Nanobody variants against an actinomycete methylated-DNA--protein-cysteine methyltransferase

The binder covered a largely helical surface near the C-terminus of the target, a methylated-DNA--protein-cysteine methyltransferase from Actinomycetes. Alanines, leucines and aromatic side chains formed a nonpolar patch there, with glutamates and loops along its borders. All structures and binding outcomes below were computed, not measured.

Target sequence: MHGDDGDGPPSTVDPSRPRDVSPTRPGRRHAAVPTRLGDLVVVADGEAIAGLYFPHHWTDPDPARWGEVVDPADPVIARAAAEVTAYLEGELTAFTVPVTLDGTAFQQRVWAILLDIPYAETTTYGTIARTFGNPGLAQEVGQAVGANPVSMIVPCHRVVGSDGRLTGYAGGLERKAYLLALEEFVAGCSLVDPR

Starting binder, a 121-residue nanobody: EVQLVESGGGLVQPGGSLRLSCAASGFTFSGSIMGWFRQAPGQEREFVAAIISSMGYTMYSDSAEGRFTISRDNAKNTVYLQMNSLKPEDTGVYFCARWDIFDREFGKDVWGQGTQVTVSS

Here is the predicted structure of the unmutated complex.
Amino acid sequence: MHGDDGDGPPSTVDPSRPRDVSPTRPGRRHAAVPTRLGDLVVVADGEAIAGLYFPHHWTDPDPARWGEVVDPADPVIARAAAEVTAYLEGELTAFTVPVTLDGTAFQQRVWAILLDIPYAETTTYGTIARTFGNPGLAQEVGQAVGANPVSMIVPCHRVVGSDGRLTGYAGGLERKAYLLALEEFVAGCSLVDPR
Amino acid sequence: EVQLVESGGGLVQPGGSLRLSCAASGFTFSGSIMGWFRQAPGQEREFVAAIISSMGYTMYSDSAEGRFTISRDNAKNTVYLQMNSLKPEDTGVYFCARWDIFDREFGKDVWGQGTQVTVSS
């Protein structure tokens, strides 16, 4: 599919040429992005990020689903890399790069809740389960939280146990603790112990 | 000149308890993640527990969960490990470790000298 009414200044449109063919929207592709938390795999799909994985990511994501390897200068990947770098430096508190999240209807609802957790705040698995009207879903919520395909941008690290324990993170508990401590320091607020 | 000094190790019978302490100096304690690792004879060093000093959130290895409790006293720049229901498998040298959240590279740890814990009947 081609759409060629681009938003650039109309320097020229040659009416004798077919107005034809925009480049197709780029498909799924990926690059490695070095960060202080290790080399991340960043997966783009069209104009959005479809995956962000740590080294030895616990969900063992399938590289066959990442598309071709590309240069990290890819515009979508480079934008995500810049935002992640700024975030890890404490200079960005809200991501703007779009995401596309593939999952079950339950996973999608959980991930939407994660996206609403403010910077430097936390919630619990039980609190999320109660938004579904069933506090008995805390384990199923935990599974959905752990299945988050776009680390940091979808802030699954902000979900903690009700007793103040960090219980799971696809990038490992050390990275989870790092992200929580970073956000607390930048915000200058004290997070209370989890209930 | 970061220093971590562990104490409180010793010989204890199975089922007994010990409380380890790690006195920290030379850095901003409240900006750190503090932890305990252990090394059994002939084994690699393994994670036991950690705490985010400013927030009090904790994490534990599977072997420590339910038996060990990490805590901190920010006023004394000290981290503690309360070890209950000790087993012979808990024998080893226990090291205090520190991560700074603004270190330029993730995983640069500062270690103490260690304190010996021996669980023996």

Residues were numbered sequentially along each chain, not by an antibody scheme. Of the nanobody's binding loops, CDR1 rested against target A177 and A181, CDR2 reached from that helix to the target loop spanning G164 to L166, and CDR3 covered target E174, Y178 and F185. Each candidate was made from the running best, initially the starting binder, and compared with it.

(1) The first candidate combined Y57->S and M59->D in CDR2. Binder Y57 had hydrogen-bonded to target T122 and lain against V160, G164 and L166, while binder M59 had touched target L173, E174 and A177. Predicted engagement with the target fell sharply, and the swaps were dropped. The variant could not be placed reliably, but losing two large side chains and putting a negative charge near target E174 were both plausible costs.

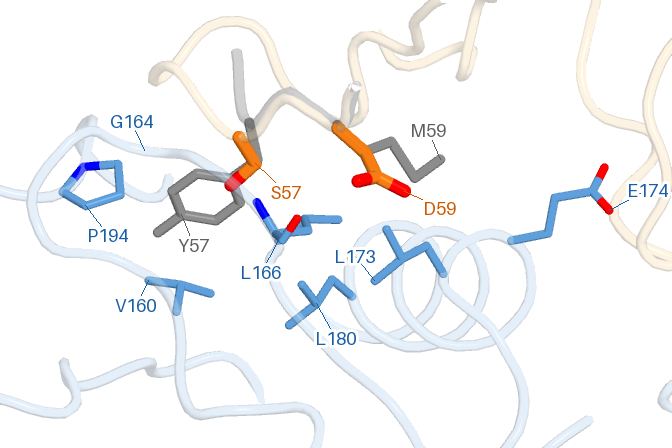
Y57->S and M59->D overlaid on the earlier pose near target L166, L173 and E174, with old side chains gray, new ones orange and target residues blue. Here and below, any dashes link polar atoms that lie close in one sampled model; a bond that most other predictions lack is treated as absent in the text.

(2) F106->P replaced a CDR3 ring that had sat against target L37, E174, R175 and Y178. The variant was predicted to be a worse binder than the running best and was set aside. Its position on the target was uncertain. Proline probably covered less of this patch and may also have constrained the loop.

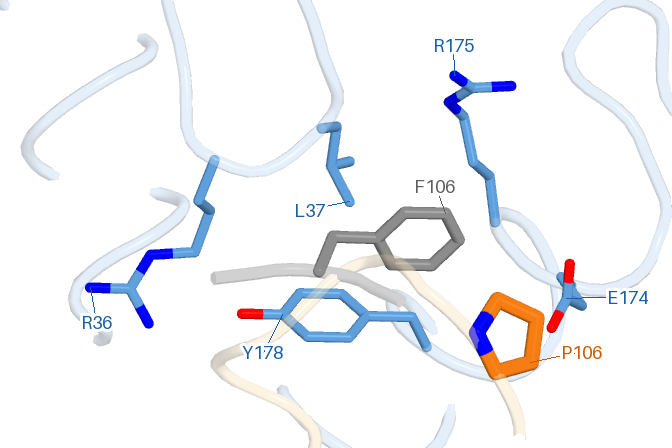
F106->P overlaid on the earlier pose near target L37, E174, R175 and Y178.

(3) Y57->A was paired with I101->M in CDR3. Binder Y57 had spanned target T122, V160, G164 and L166; binder I101 had met target A181, L182 and F185, its backbone hydrogen-bonding to Y178. The swaps were expected to leave a much weaker binder and were not kept. No dependable pose emerged, and the effects of shortening one side chain and reshaping the other could not be separated.

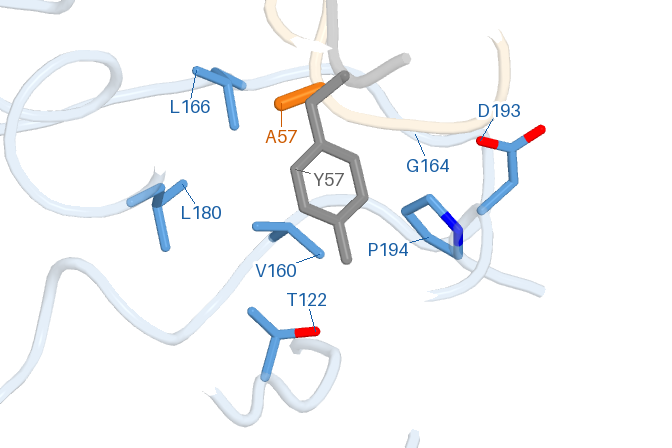
Y57->A overlaid on the earlier pose near target T122, V160, G164 and L166.

(4) I33->V shortened a CDR1 residue lying on target A177 and A181, while Y57->F removed the hydroxyl from the side chain that bonded to target T122. This binder underperformed the running best in the prediction and was discarded. Its contacts remained unresolved, so reduced packing and a missing hydrogen bond were only possible explanations.

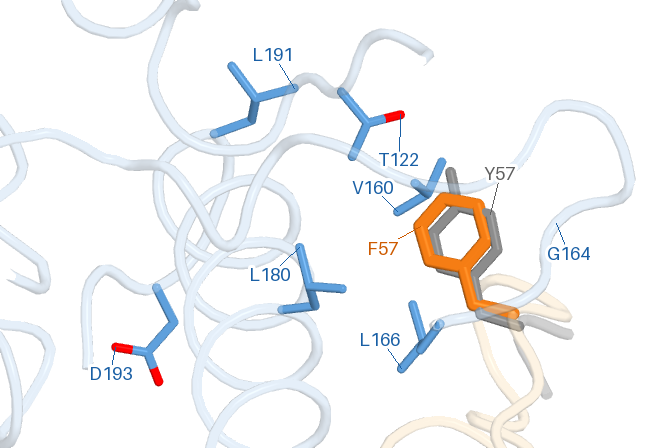
Y57->F with target T122, V160, G164 and L166.

(5) Y57->Q replaced the ring beside target T122 and L166, and F102->R replaced a CDR3 ring touching target F185. Modelled engagement weakened, and the starting binder remained the running best. The complex was too uncertain to inspect, although exchanging aromatic rings for polar groups might have cost nonpolar contact at either site.

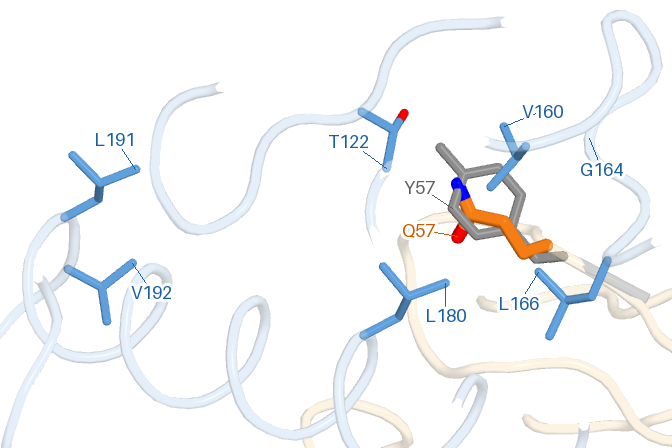
Y57->Q with target T122, V160, G164 and L166.

(6) D103->A removed a CDR3 carboxylate that had only grazed target R36. The variant was predicted to bind better and became the running best. Alanine made similarly little contact, but binder I33 now reached target Y178, and binder K108 formed a salt bridge with target E174. The benefit therefore seemed indirect, perhaps arising from how the loop settled.

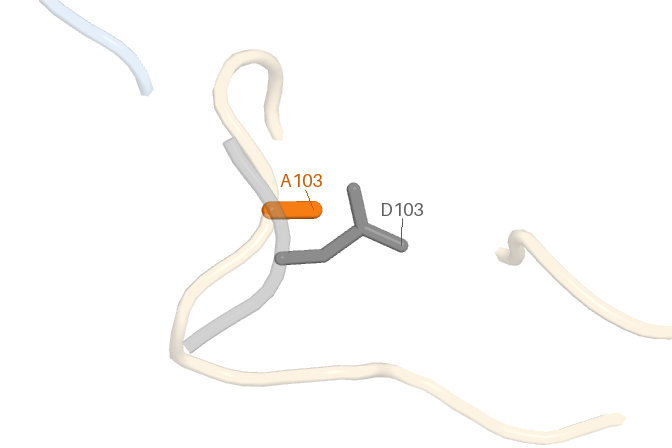
D103->A, with no target residue close enough to be drawn.

(7) F106->I changed the residue that lay against target L37, E174, R175 and Y178 and shared a backbone hydrogen bond with R36. Swapping in isoleucine weakened predicted binding, so phenylalanine stayed. Binder I106 still touched target L37, E174 and Y178 but lost R175 and the R36 bond, and binder I33 lost target Y178. As with proline, a smaller nonpolar residue apparently could not replace the broad ring.

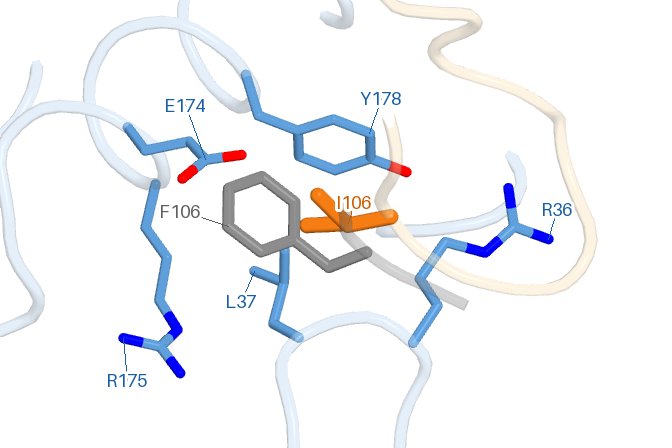
F106->I with target R36, L37, E174, R175 and Y178.

(8) S54->K in CDR2 accompanied K108->P in CDR3. Binder S54 had scarcely reached target E184, whereas binder K108 had held the salt bridge to target E174. This candidate was computed to outbind the running best, and both swaps were carried forward. Binder K54 rested against target E184, binder P108 only brushed target E174, and the backbone of binder F102 gained a hydrogen bond to target R36. The salt bridge thus appeared dispensable, though neither swap could be credited alone.

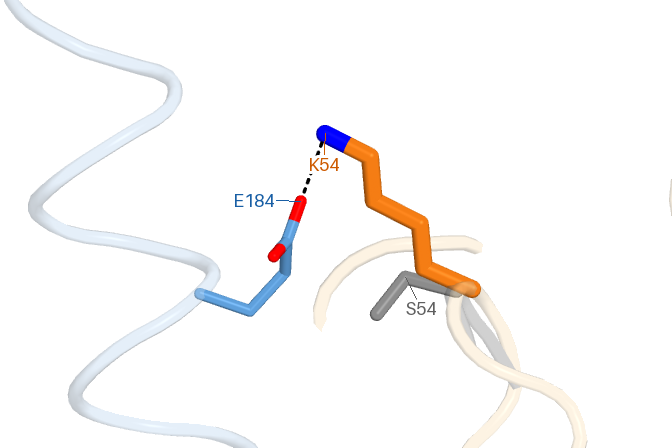
S54->K with target E184.

(9) Y57->R put a positive charge in place of the ring contacting target T122, V160, G164 and L166. Predicted engagement dropped steeply, and the swap was rejected. Arginine kept its contact and hydrogen bond with target T122 but left the other partners. Binder K54 also lost target E184, while binder F37 reached target E174 and binder S53 bonded to target E184. Nonpolar contact around target G164 and L166 probably mattered more than the T122 bond.

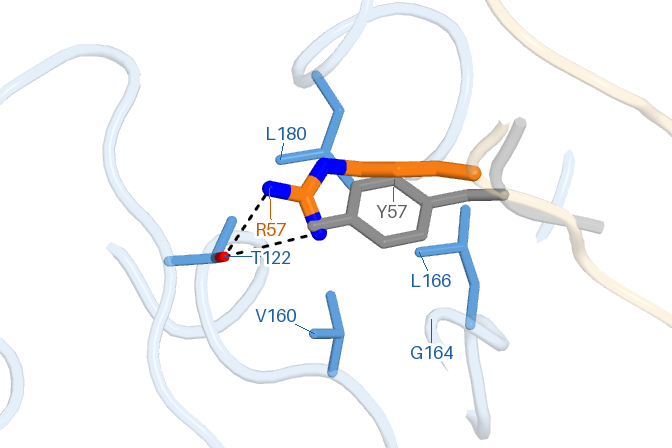
Y57->R with target T122, V160, G164, L166 and L180.

(10) G56->S in CDR2 was combined with I101->N. Binder G56 had skimmed target G164; binder I101 had contacted target Y178, A181 and F185, with backbone hydrogen bonds to R36 and Y178. The variant was modelled as a far worse binder than the running best and was dropped. Binder S56 remained peripheral. Binder N101 kept the backbone bonds, bonded to the backbone of target A181 and touched L182, but no longer packed against Y178 or F185. Binder A103 gained a backbone bond to target R36. The added hydrogen bonds may not have repaid the lost nonpolar contact, though replacing glycine could also have strained CDR2.

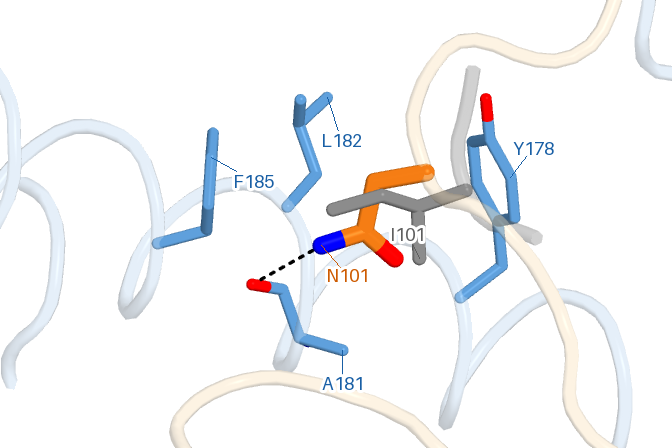
I101->N with target Y178, A181, L182 and F185.

(11) M55->S and Y57->L were made together. Binder M55 had leaned on target L180 and E184, and binder Y57 on target T122, V160, G164 and L166. The swaps were expected to give a stronger binder, which became the running best. Binder S55 hydrogen-bonded to target E184 through both backbone and side chain. Binder L57 retained target G164 and L166 without T122 or V160, and binder F102 lost its bond to target R36. Serine may have suited the glutamate while leucine preserved enough loop contact, but neither was tested alone.

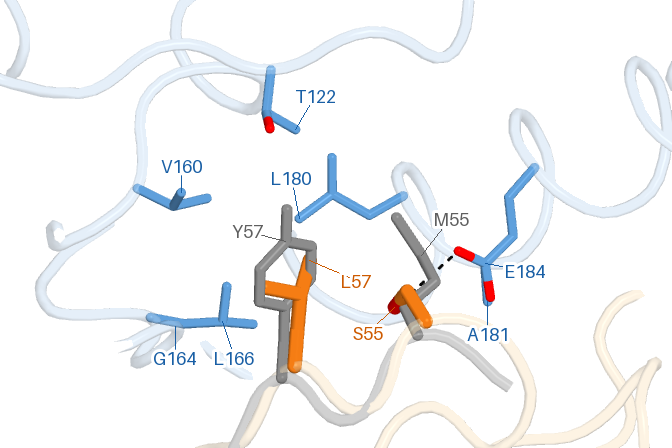
M55->S and Y57->L with target G164, L166, L180 and E184.

(12) G107->L added a side chain at a CDR3 position in marginal contact with target E174. The resulting binder was predicted to underperform the running best, and glycine was retained. Leucine found no stable partner, and binder W99 lost both its packing and its hydrogen bond with target E174. Added bulk or reduced backbone freedom probably disturbed the loop.

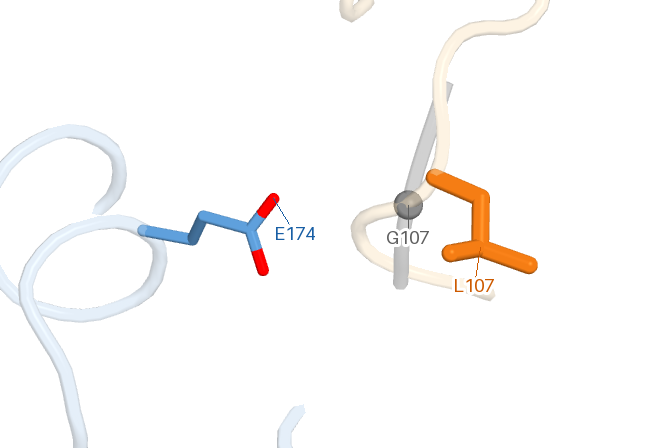
G107->L with target E174.

(13) S30->L in CDR1 and P108->L changed residues that had lightly touched target F185 and E174, respectively. Computed engagement declined, and neither swap was kept. Neither leucine made lasting contact with the target, and binder W99 lost its hydrogen bond to target E174. Removing proline may have loosened CDR3, although the CDR1 swap could have contributed.

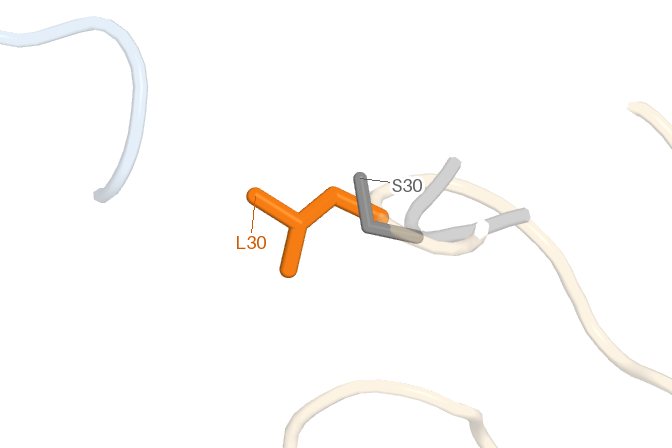
S30->L, with no target residue near enough to be drawn.

(14) E105->D shortened an acidic CDR3 residue that had just reached target R36. The variant was predicted to be about as good a binder as the running best, which stayed unchanged. Aspartate made no persistent target contact, suggesting that this side chain contributed little to the interface.

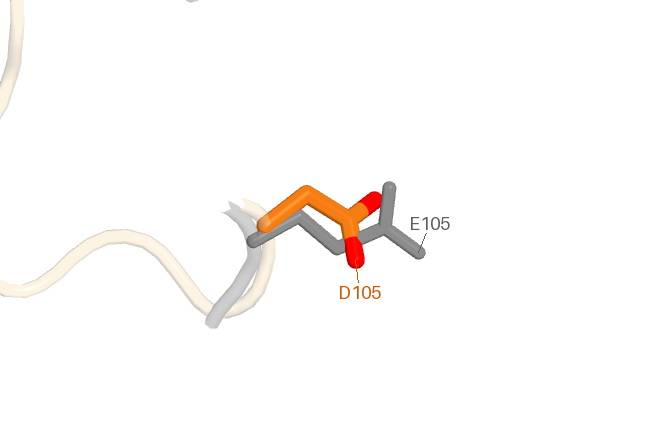
E105->D, with no target residue within drawing distance.

(15) I52->M and L57->I altered two nonpolar CDR2 residues. Binder I52 had covered target A177, L180 and A181, and binder L57 had met target G164 and L166. The swaps left a much weaker predicted binder and were discarded. Binder M52 exchanged target A177 for E184, binder I57 kept only target L166, and binder W99 lost its hydrogen bond to target E174. Shape, beyond hydrophobicity alone, seemed to matter at one or both positions.

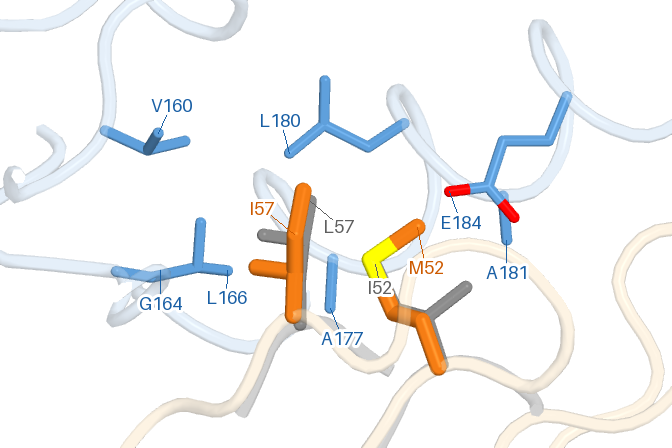
I52->M and L57->I with target G164, L166, A177, L180, A181 and E184.

The best design overall was candidate 11, which carried S54->K, M55->S, Y57->L, D103->A and K108->P. It was predicted to bind far better than the start, and its interface was modelled with confidence.

Final sequence: EVQLVESGGGLVQPGGSLRLSCAASGFTFSGSIMGWFRQAPGQEREFVAAIISKSGLTMYSDSAEGRFTISRDNAKNTVYLQMNSLKPEDTGVYFCARWDIFAREFGPDVWGQGTQVTVSS

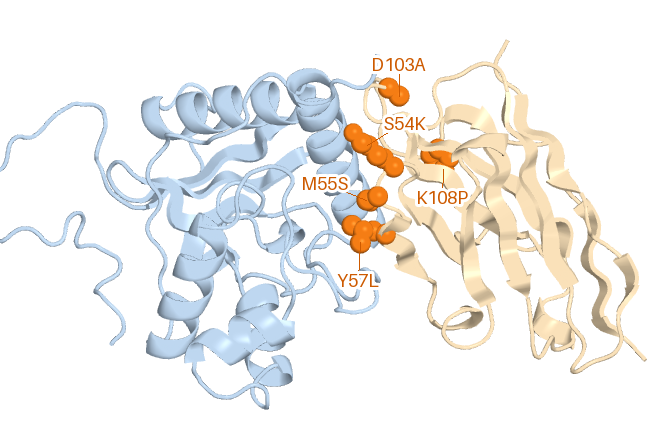
The whole final complex, with the target pale blue, the binder pale orange and side chains that differ from the start shown as orange spheres.

The predictions favored close nonpolar coverage of the target helix: isoleucines at binder positions 33, 52 and 101 around target A181, binder M59 against target L173 and A177, binder F102 on target F185, and an aromatic ring at binder 106 between target L37 and Y178. At the target's G164 to L166 loop, the preferred design combined binder L57 with backbone hydrogen bonds from binder T58 and a salt bridge from binder E65 to target R165. The target's glutamates were met by binder W99 at E174 and by binder K54 and S55 at E184. Within CDR3, the predictions preferred alanine to aspartate at 103 and glycine to leucine at 107.

They disfavored arginine at binder 57 and the smaller residues tried at 106. Less certainly, because the swaps came in pairs, they also argued against other polar residues at 57, polar or charged residues at 59, 101 and 102, reshaping the side chains at 52 and 57 together, and peripheral leucines with no target surface to rest on.